# Fitting a nanobody to a putative pyridoxamine 5'-phosphate oxidase domain

How can one binder satisfy nonpolar side chains, exposed backbone and acidic groups at once? That is the problem posed by this loop-rich site on the target, a pyridoxamine 5'-phosphate oxidase putative domain-containing protein from Actinomycetota. All structures and binding outcomes here are computed predictions, not measurements.

Target sequence: MGIAPLSIPVEPHDIGQQLHDRPFSYLITVCDGRSHVVALVPEVDGAVLRFVSTGKTSRRDVEANPFVTVVWPPSETSEYSLIADGRATVNGEGLSIVVGRAVLHRPA

Starting nanobody: EVQLVESGGGLVQAGGSLRLSCAASGSIGRILKAGWYRQAPGKQRVVVASILGSGTALYSNSVKGRFTISRDNAKNTVYLQMNSLKPEDTAVYYCWLFSSSQELYWGQGTQVTVSS

Predicted starting complex, target first:
């Protein structure tokens, strides 16, 4: 009998398989040492996350600092959050994010 | 306070069909994502299907080809058409949706029982 791991790596291109029952994400952008967090739902294509529309602050932050984090909270079927780190580009009124690292994480 | 109300469950013979509905009791804006999960007695909750506001649908392997998720944004209603039902589909089915008001709603569940 073992204790479930606190963190489990997820290959970036497999993220979509974790998202079936996760209703929304938090998009975290950072500029000048301050974070901006917003609840949004991305489209997923392999290792790419696409937010069709975001607020102006998220886009401005990305233009200054392209490194972002996306967090999906625990769901009804999983006690793990999914955390993805990636590099974002402004695309129209939204963002495209190439995920470089992803992990499932649960509280201790 | 807005609540989701499931309907359409019941008893059906194997091979039959049911259509579940999940409607919001009040105004919620647009559906950004919605879905269904189910729980059989003594088992853990499992994913059934989800749908994005764009219409993109995702299905668990156990229901792919037999179930269809859809939504009607004008009525703030999500549907699950269940065809070719099997005894192993017996469970309480729960809906959820995330709306443009950035609120997450859950239903109370509807029983589906498939007899052999």
């Amino acid at each position: 009998m073992g204790i479930a791991p606190l963190s489990i790596p997820v290959e970036p291109h497999d993220i979509g398989q974790q998202l079936h029952d996760r209703p929304f994400s938090y998009l975290i952008t950072v500029c000048d040492g301050r974070s901006h967090v917003v609840a949004l739902v991305p489209e997923v294509d392999g290792a790419v996350l696409r937010f069709v529309s975001t607020g102006k602050t998220s886009r401005r932050d990305v233009e200054a600092n392209p490194f972002v984090t996306v967090v999906w909270p625990p769901s009804e079927t999983s006690e793990y959050s999914l955390i993805a780190d990636g590099r974002a580009t402004v695309n129209g009124e939204g963002l495209s994010i190439v995920v470089g690292r992803a992990v499932l994480h649960r509280p201790a | 306070e807005v609540q989701l109300v499931e309907s359409g469950g019941g008893l059906v013979q194997a091979g039959g069909s049911l259509r579940l509905s999940c409607a919001a009791s009040g105004s919620i804006g647009r559906i950004l994502k919605a879905g269904w999960y189910r729980q059989a007695p003594g088992k853990q909750r499992v994913v059934v299907a989800s749908i994005l506001g764009s219409g993109t649908a995702l299905y668990s392997n156990s229901v792919k080809g037999r179930f269809t998720i859809s939504r009607d944004n004008a009525k703030n209603t999500v549907y699950l058409q269940m065809n070719s039902l099997k005894p192993e589909d017996t469970a309480v089915y729960y809906c959820w949706l995330f709306s443009s008001s950035q609120e997450l709603y859950w239903g109370q569940g509807t029983q589906v029982t498939v007899s052999s």

Numbering is sequential along each chain. Every replacement is made in the binder's current lead, initially the starting nanobody, and each variant is compared with that lead.

## F98I

Problem: F98, in CDR3, rests against target P23, F24 and V41. What does F98I mean for binding?

Solution: Greatly reduced predicted binding. No reliable pose emerges; branched isoleucine may cover this nonpolar patch less well than a flat ring.

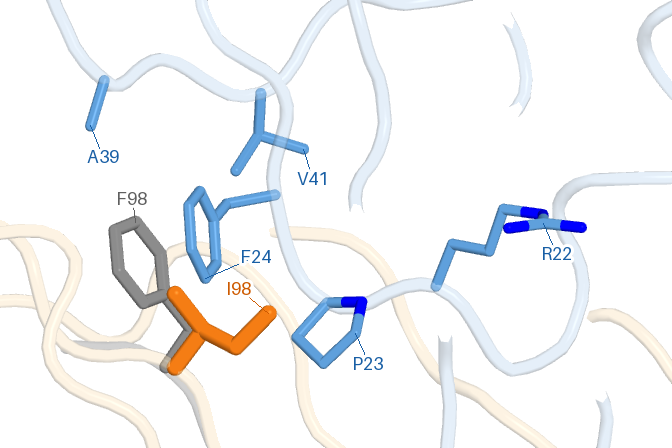
F98I overlaid on the lead's pose near target P23, F24 and V41, with the old side chain gray, the new orange and target residues blue. Only one of the repeated predictions is pictured each time, with dashes for its possible hydrogen bonds; a bond that most other predictions lack is treated as absent in the text.

## K33R

Problem: K33, in CDR1, hydrogen-bonds to the target backbone at L19 and R22 and touches P23 and V41. Does K33R cost affinity?

Solution: Yes, predicted affinity falls sharply. The pose is uncertain. Arginine keeps the charge, but its broader tip may not fit these backbone oxygens.

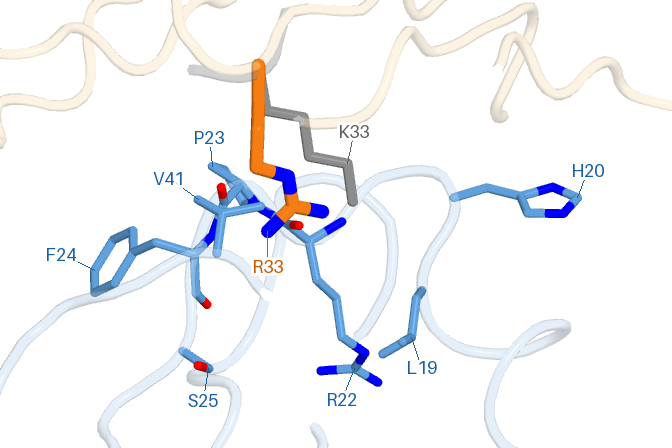
K33R overlaid near target L19, R22 and P23.

## F98L

Problem: Is there any benefit from F98L, which offers target P23, F24 and V41 a leucine instead of the ring?

Solution: None; it is a major predicted liability. No dependable complex forms, suggesting that hydrophobicity alone is insufficient.

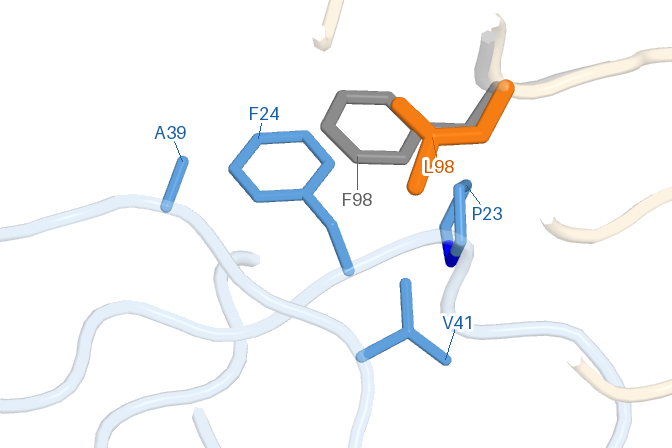
F98L overlaid near target P23, F24 and V41.

## L58V and F98Y

Problem: L58V shortens a CDR2 residue touching target H20, while F98Y adds a hydroxyl over the nonpolar patch. What would you expect for binding?

Solution: Probably much weaker binding. With no trustworthy pose, this pair alone cannot show which replacement is responsible.

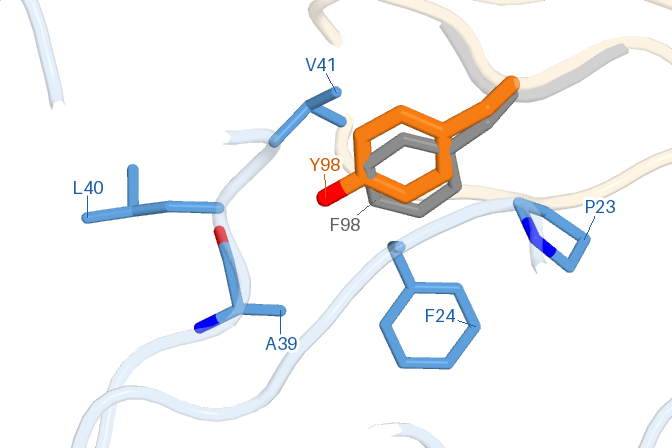
F98Y overlaid near target P23, F24 and V41.

## Q102E

Problem: Q102, in CDR3, hydrogen-bonds to the backbone of target A39. What is the consequence of Q102E?

Solution: Sharply reduced modelled binding. The binder finds no convincing placement, perhaps because glutamate cannot donate a hydrogen bond as glutamine can.

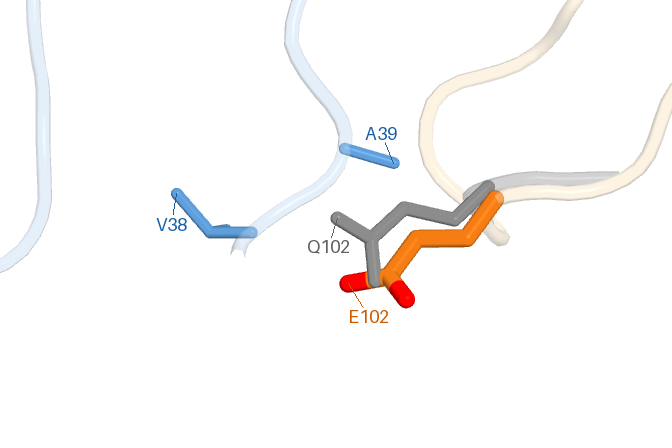
Q102E overlaid near target V38 and A39.

## S50L and L104W

Problem: S50, in CDR2, hydrogen-bonds to target H20's backbone; L104, in CDR3, touches target P23. Do S50L and L104W lose affinity?

Solution: Yes, computed affinity drops steeply. The pose is unresolved. Removing the hydroxyl or crowding either position could be responsible.

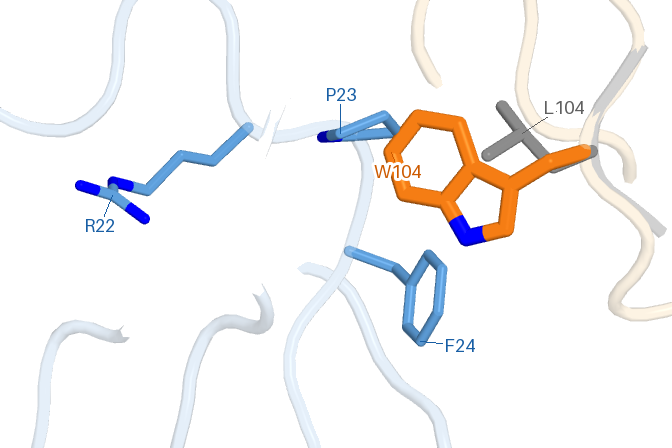
L104W overlaid near target P23 and F24.

## F98Y

Problem: Does F98Y alone benefit the ring's contact with target P23, F24 and V41?

Solution: No, it is a severe predicted liability even without L58V. No credible pose remains; the hydroxyl may lack room or a polar partner.

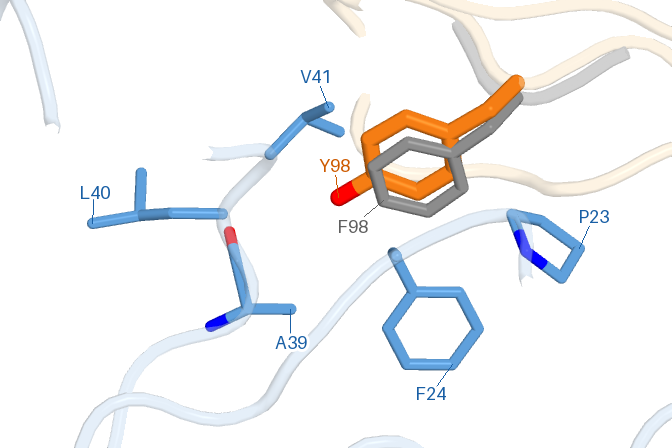
F98Y overlaid near target F24, A39 and L40.

## W96R

Problem: W96, in CDR3, lies against target D21 and P23. What should W96R do to binding?

Solution: Probably weaken it greatly. Placement becomes uncertain. Any attraction to D21 apparently cannot replace tryptophan's broad packing surface.

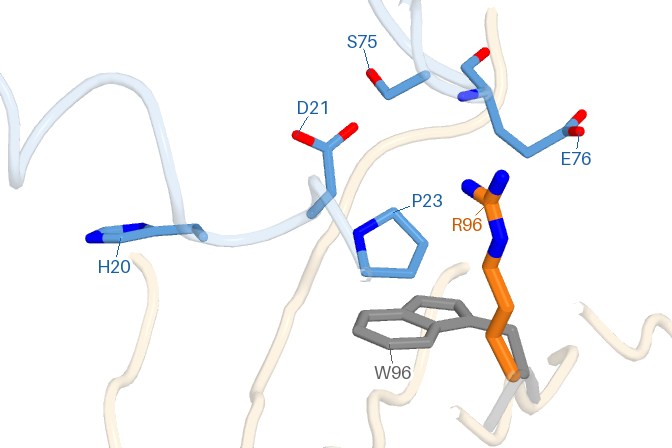
W96R overlaid near target D21 and P23.

## Y59F and F98I

Problem: Y59F removes a hydroxyl from a CDR2 residue grazing target H20; F98I removes the ring from the nonpolar patch. What follows?

Solution: Much weaker predicted binding, without a settled pose. F98I does this alone, so the effect of Y59F is unknown.

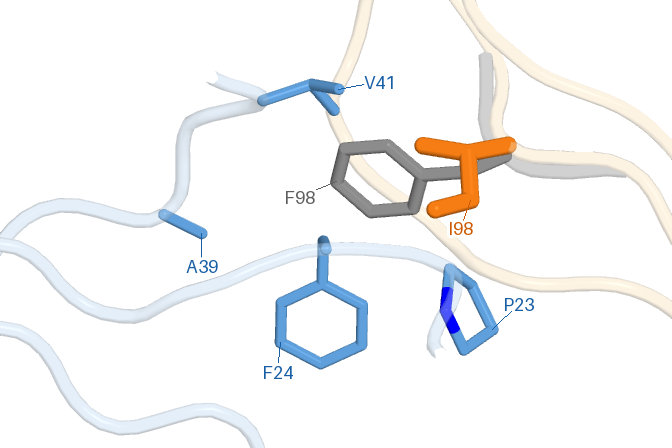
F98I overlaid near target P23, F24 and V41.

## L52I

Problem: L52, in CDR2, only brushes target V41 and E43. If we make L52I, do we lose affinity?

Solution: No, predicted affinity is roughly kept. I52 packs against target E43, while binder R45 loses its packing with target E76. These changes may offset each other, and the current lead stays.

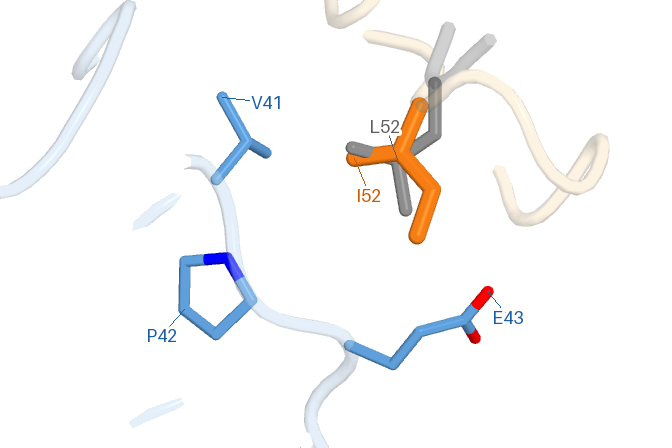
L52I beside target V41 and E43.

## L32M and Y59S

Problem: L32, in CDR1, lightly touches target V41, as Y59 does target H20. Any benefit from L32M with Y59S?

Solution: Yes, a predicted benefit, and this variant becomes the current lead. Both new residues remain marginal contacts, while binder L52 gains packing against target E43. The contacts do not clearly explain the gain, and neither replacement can take sole credit.

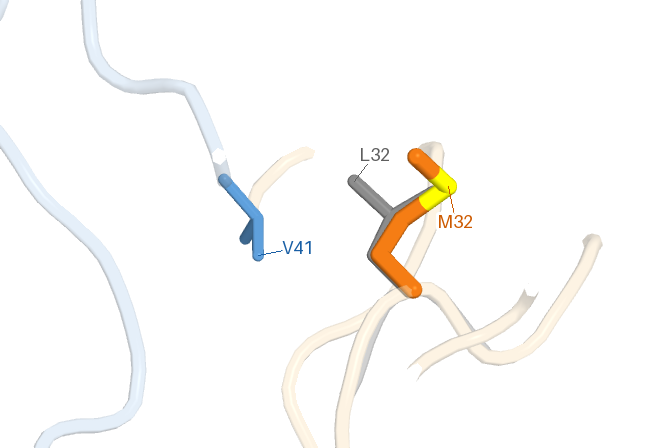
L32M beside target V41.

## Q102N and E103K

Problem: Q102N shortens the amide bonded to target A39; E103K reverses a CDR3 charge with no regular target partner. How should binding respond?

Solution: It probably weakens drastically. No reliable pose appears. Asparagine may fall short of the backbone, though the charge reversal could also matter.

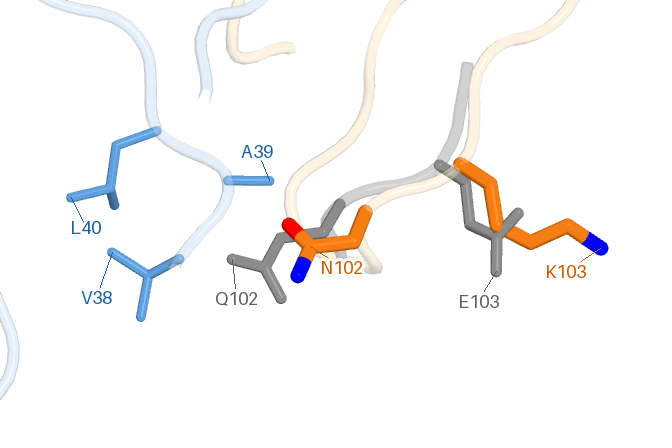
Q102N and E103K with target V38, A39 and L40.

## R30I and M32L

Problem: In CDR1, R30 has no lasting target contact and M32 skims target V41. What is the consequence of R30I with M32L?

Solution: Reduced predicted binding. I30 makes no steady contact either, and the restored L32 packs against V41, so the contacts leave the decline unexplained.

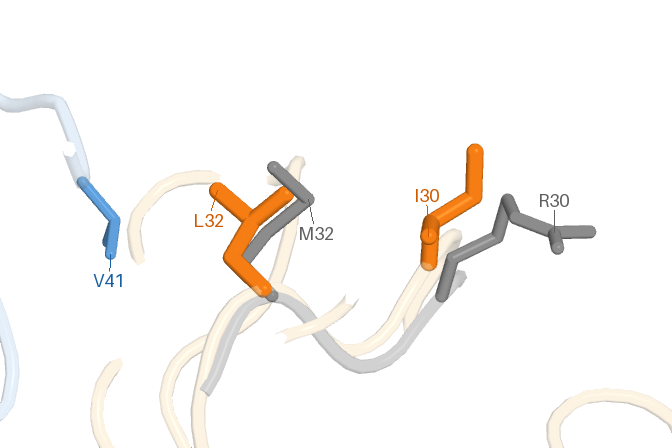
R30I and M32L with target V41.

## S59Y and Q102E

Problem: S59 grazes target H20, and Q102 bonds to target A39. Do S59Y and Q102E cost affinity?

Solution: Yes, expected affinity plunges. The pose is undetermined, as with Q102E alone, so losing the amide is a plausible cause.

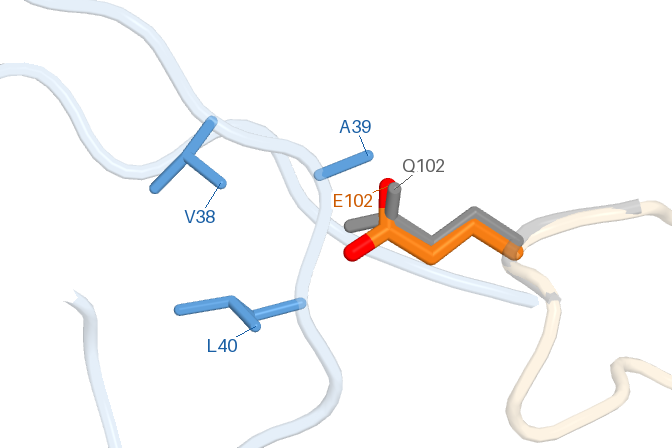
Q102E overlaid near target V38, A39 and L40.

## L58Y

Problem: L58 leans on target H20 from CDR2. Any binding benefit from L58Y?

Solution: Yes, a large predicted benefit, and the replacement joins the current lead. Y58 still packs against H20, while binder V47 and S50 stop doing so. An aromatic face may suit the histidine ring better than leucine's branched tip.

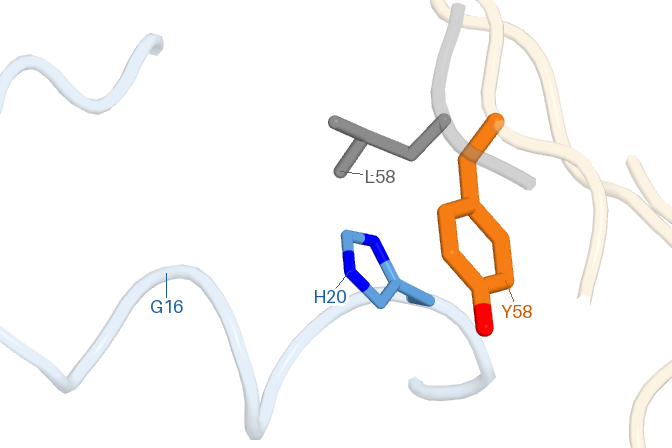
L58Y beside target G16 and H20.

## L104E

Problem: L104 sits against target P23. What would you expect L104E to do to binding?

Solution: Probably weaken it severely. No convincing complex results, perhaps because a carboxylate gives up water without compensation against proline's nonpolar ring.

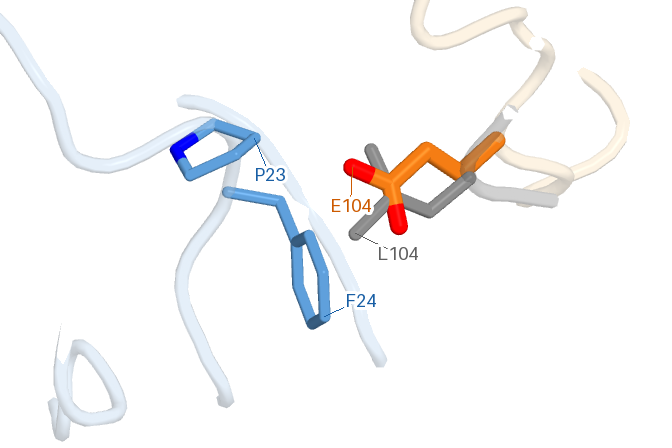
L104E with target P23 and F24.

## F98R and L104W

Problem: F98 now covers target P23, F24, A39 and V41, and L104 shares P23. What follows from F98R with L104W?

Solution: Greatly reduced computed binding, with no dependable placement. Charge on the nonpolar patch and extra bulk beside it are both suspects; neither is tested alone.

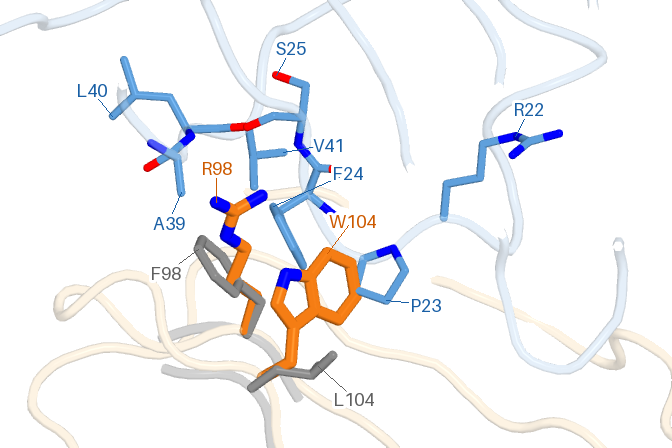
F98R and L104W overlaid near target P23, F24 and V41.

## L104F

Problem: L104F exchanges the leucine on target P23 for an aromatic ring. Do we lose affinity?

Solution: Yes, predicted affinity falls. F104 still contacts P23, suggesting that shape matters here as well as nonpolar character.

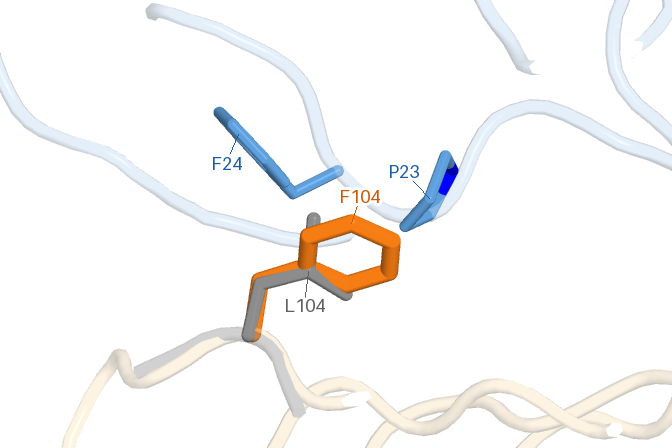
L104F beside target P23 and F24.

## What this target wants

The best design carries L32M, Y59S and L58Y. It is predicted to bind far better than the start, with a confidently modelled interface.

Final sequence: EVQLVESGGGLVQAGGSLRLSCAASGSIGRIMKAGWYRQAPGKQRVVVASILGSGTAYSSNSVKGRFTISRDNAKNTVYLQMNSLKPEDTAVYYCWLFSSSQELYWGQGTQVTVSS

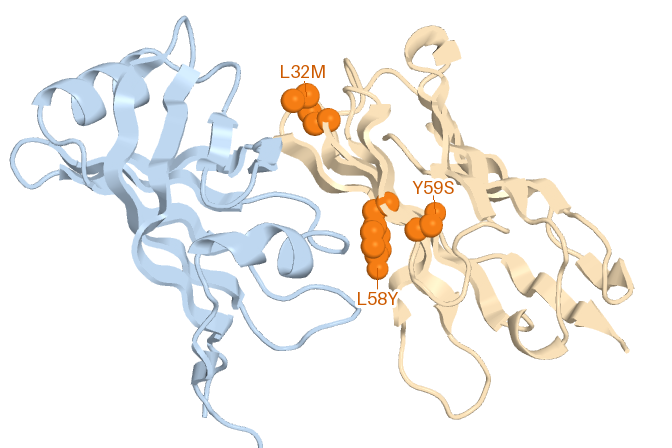
The final complex, with the target pale blue, the binder pale orange and the changed side chains as orange spheres.

The predictions favor surrounding target P23 with binder W96, F98 and L104. Position 98 appears especially exacting, since even leucine and tyrosine fare far worse. Tyrosine at binder position 58, against target H20, gives the only gain traceable to one replacement; M32 and S59 are favored as a pair.

The predictions also favor keeping binder K33 and Q102 as hydrogen-bond partners for the target backbone. Binder S50 bonds to backbone too, S54 bonds to target E43, and framework Y37, R45 and W106 meet target E76, with R45 forming a salt bridge, although none of these five is varied alone.

They argue against new charges at the binder's nonpolar contacts, extra bulk at 104, arginine at 33 and glutamate at 102. At this site, chemical similarity does not make a replacement safe.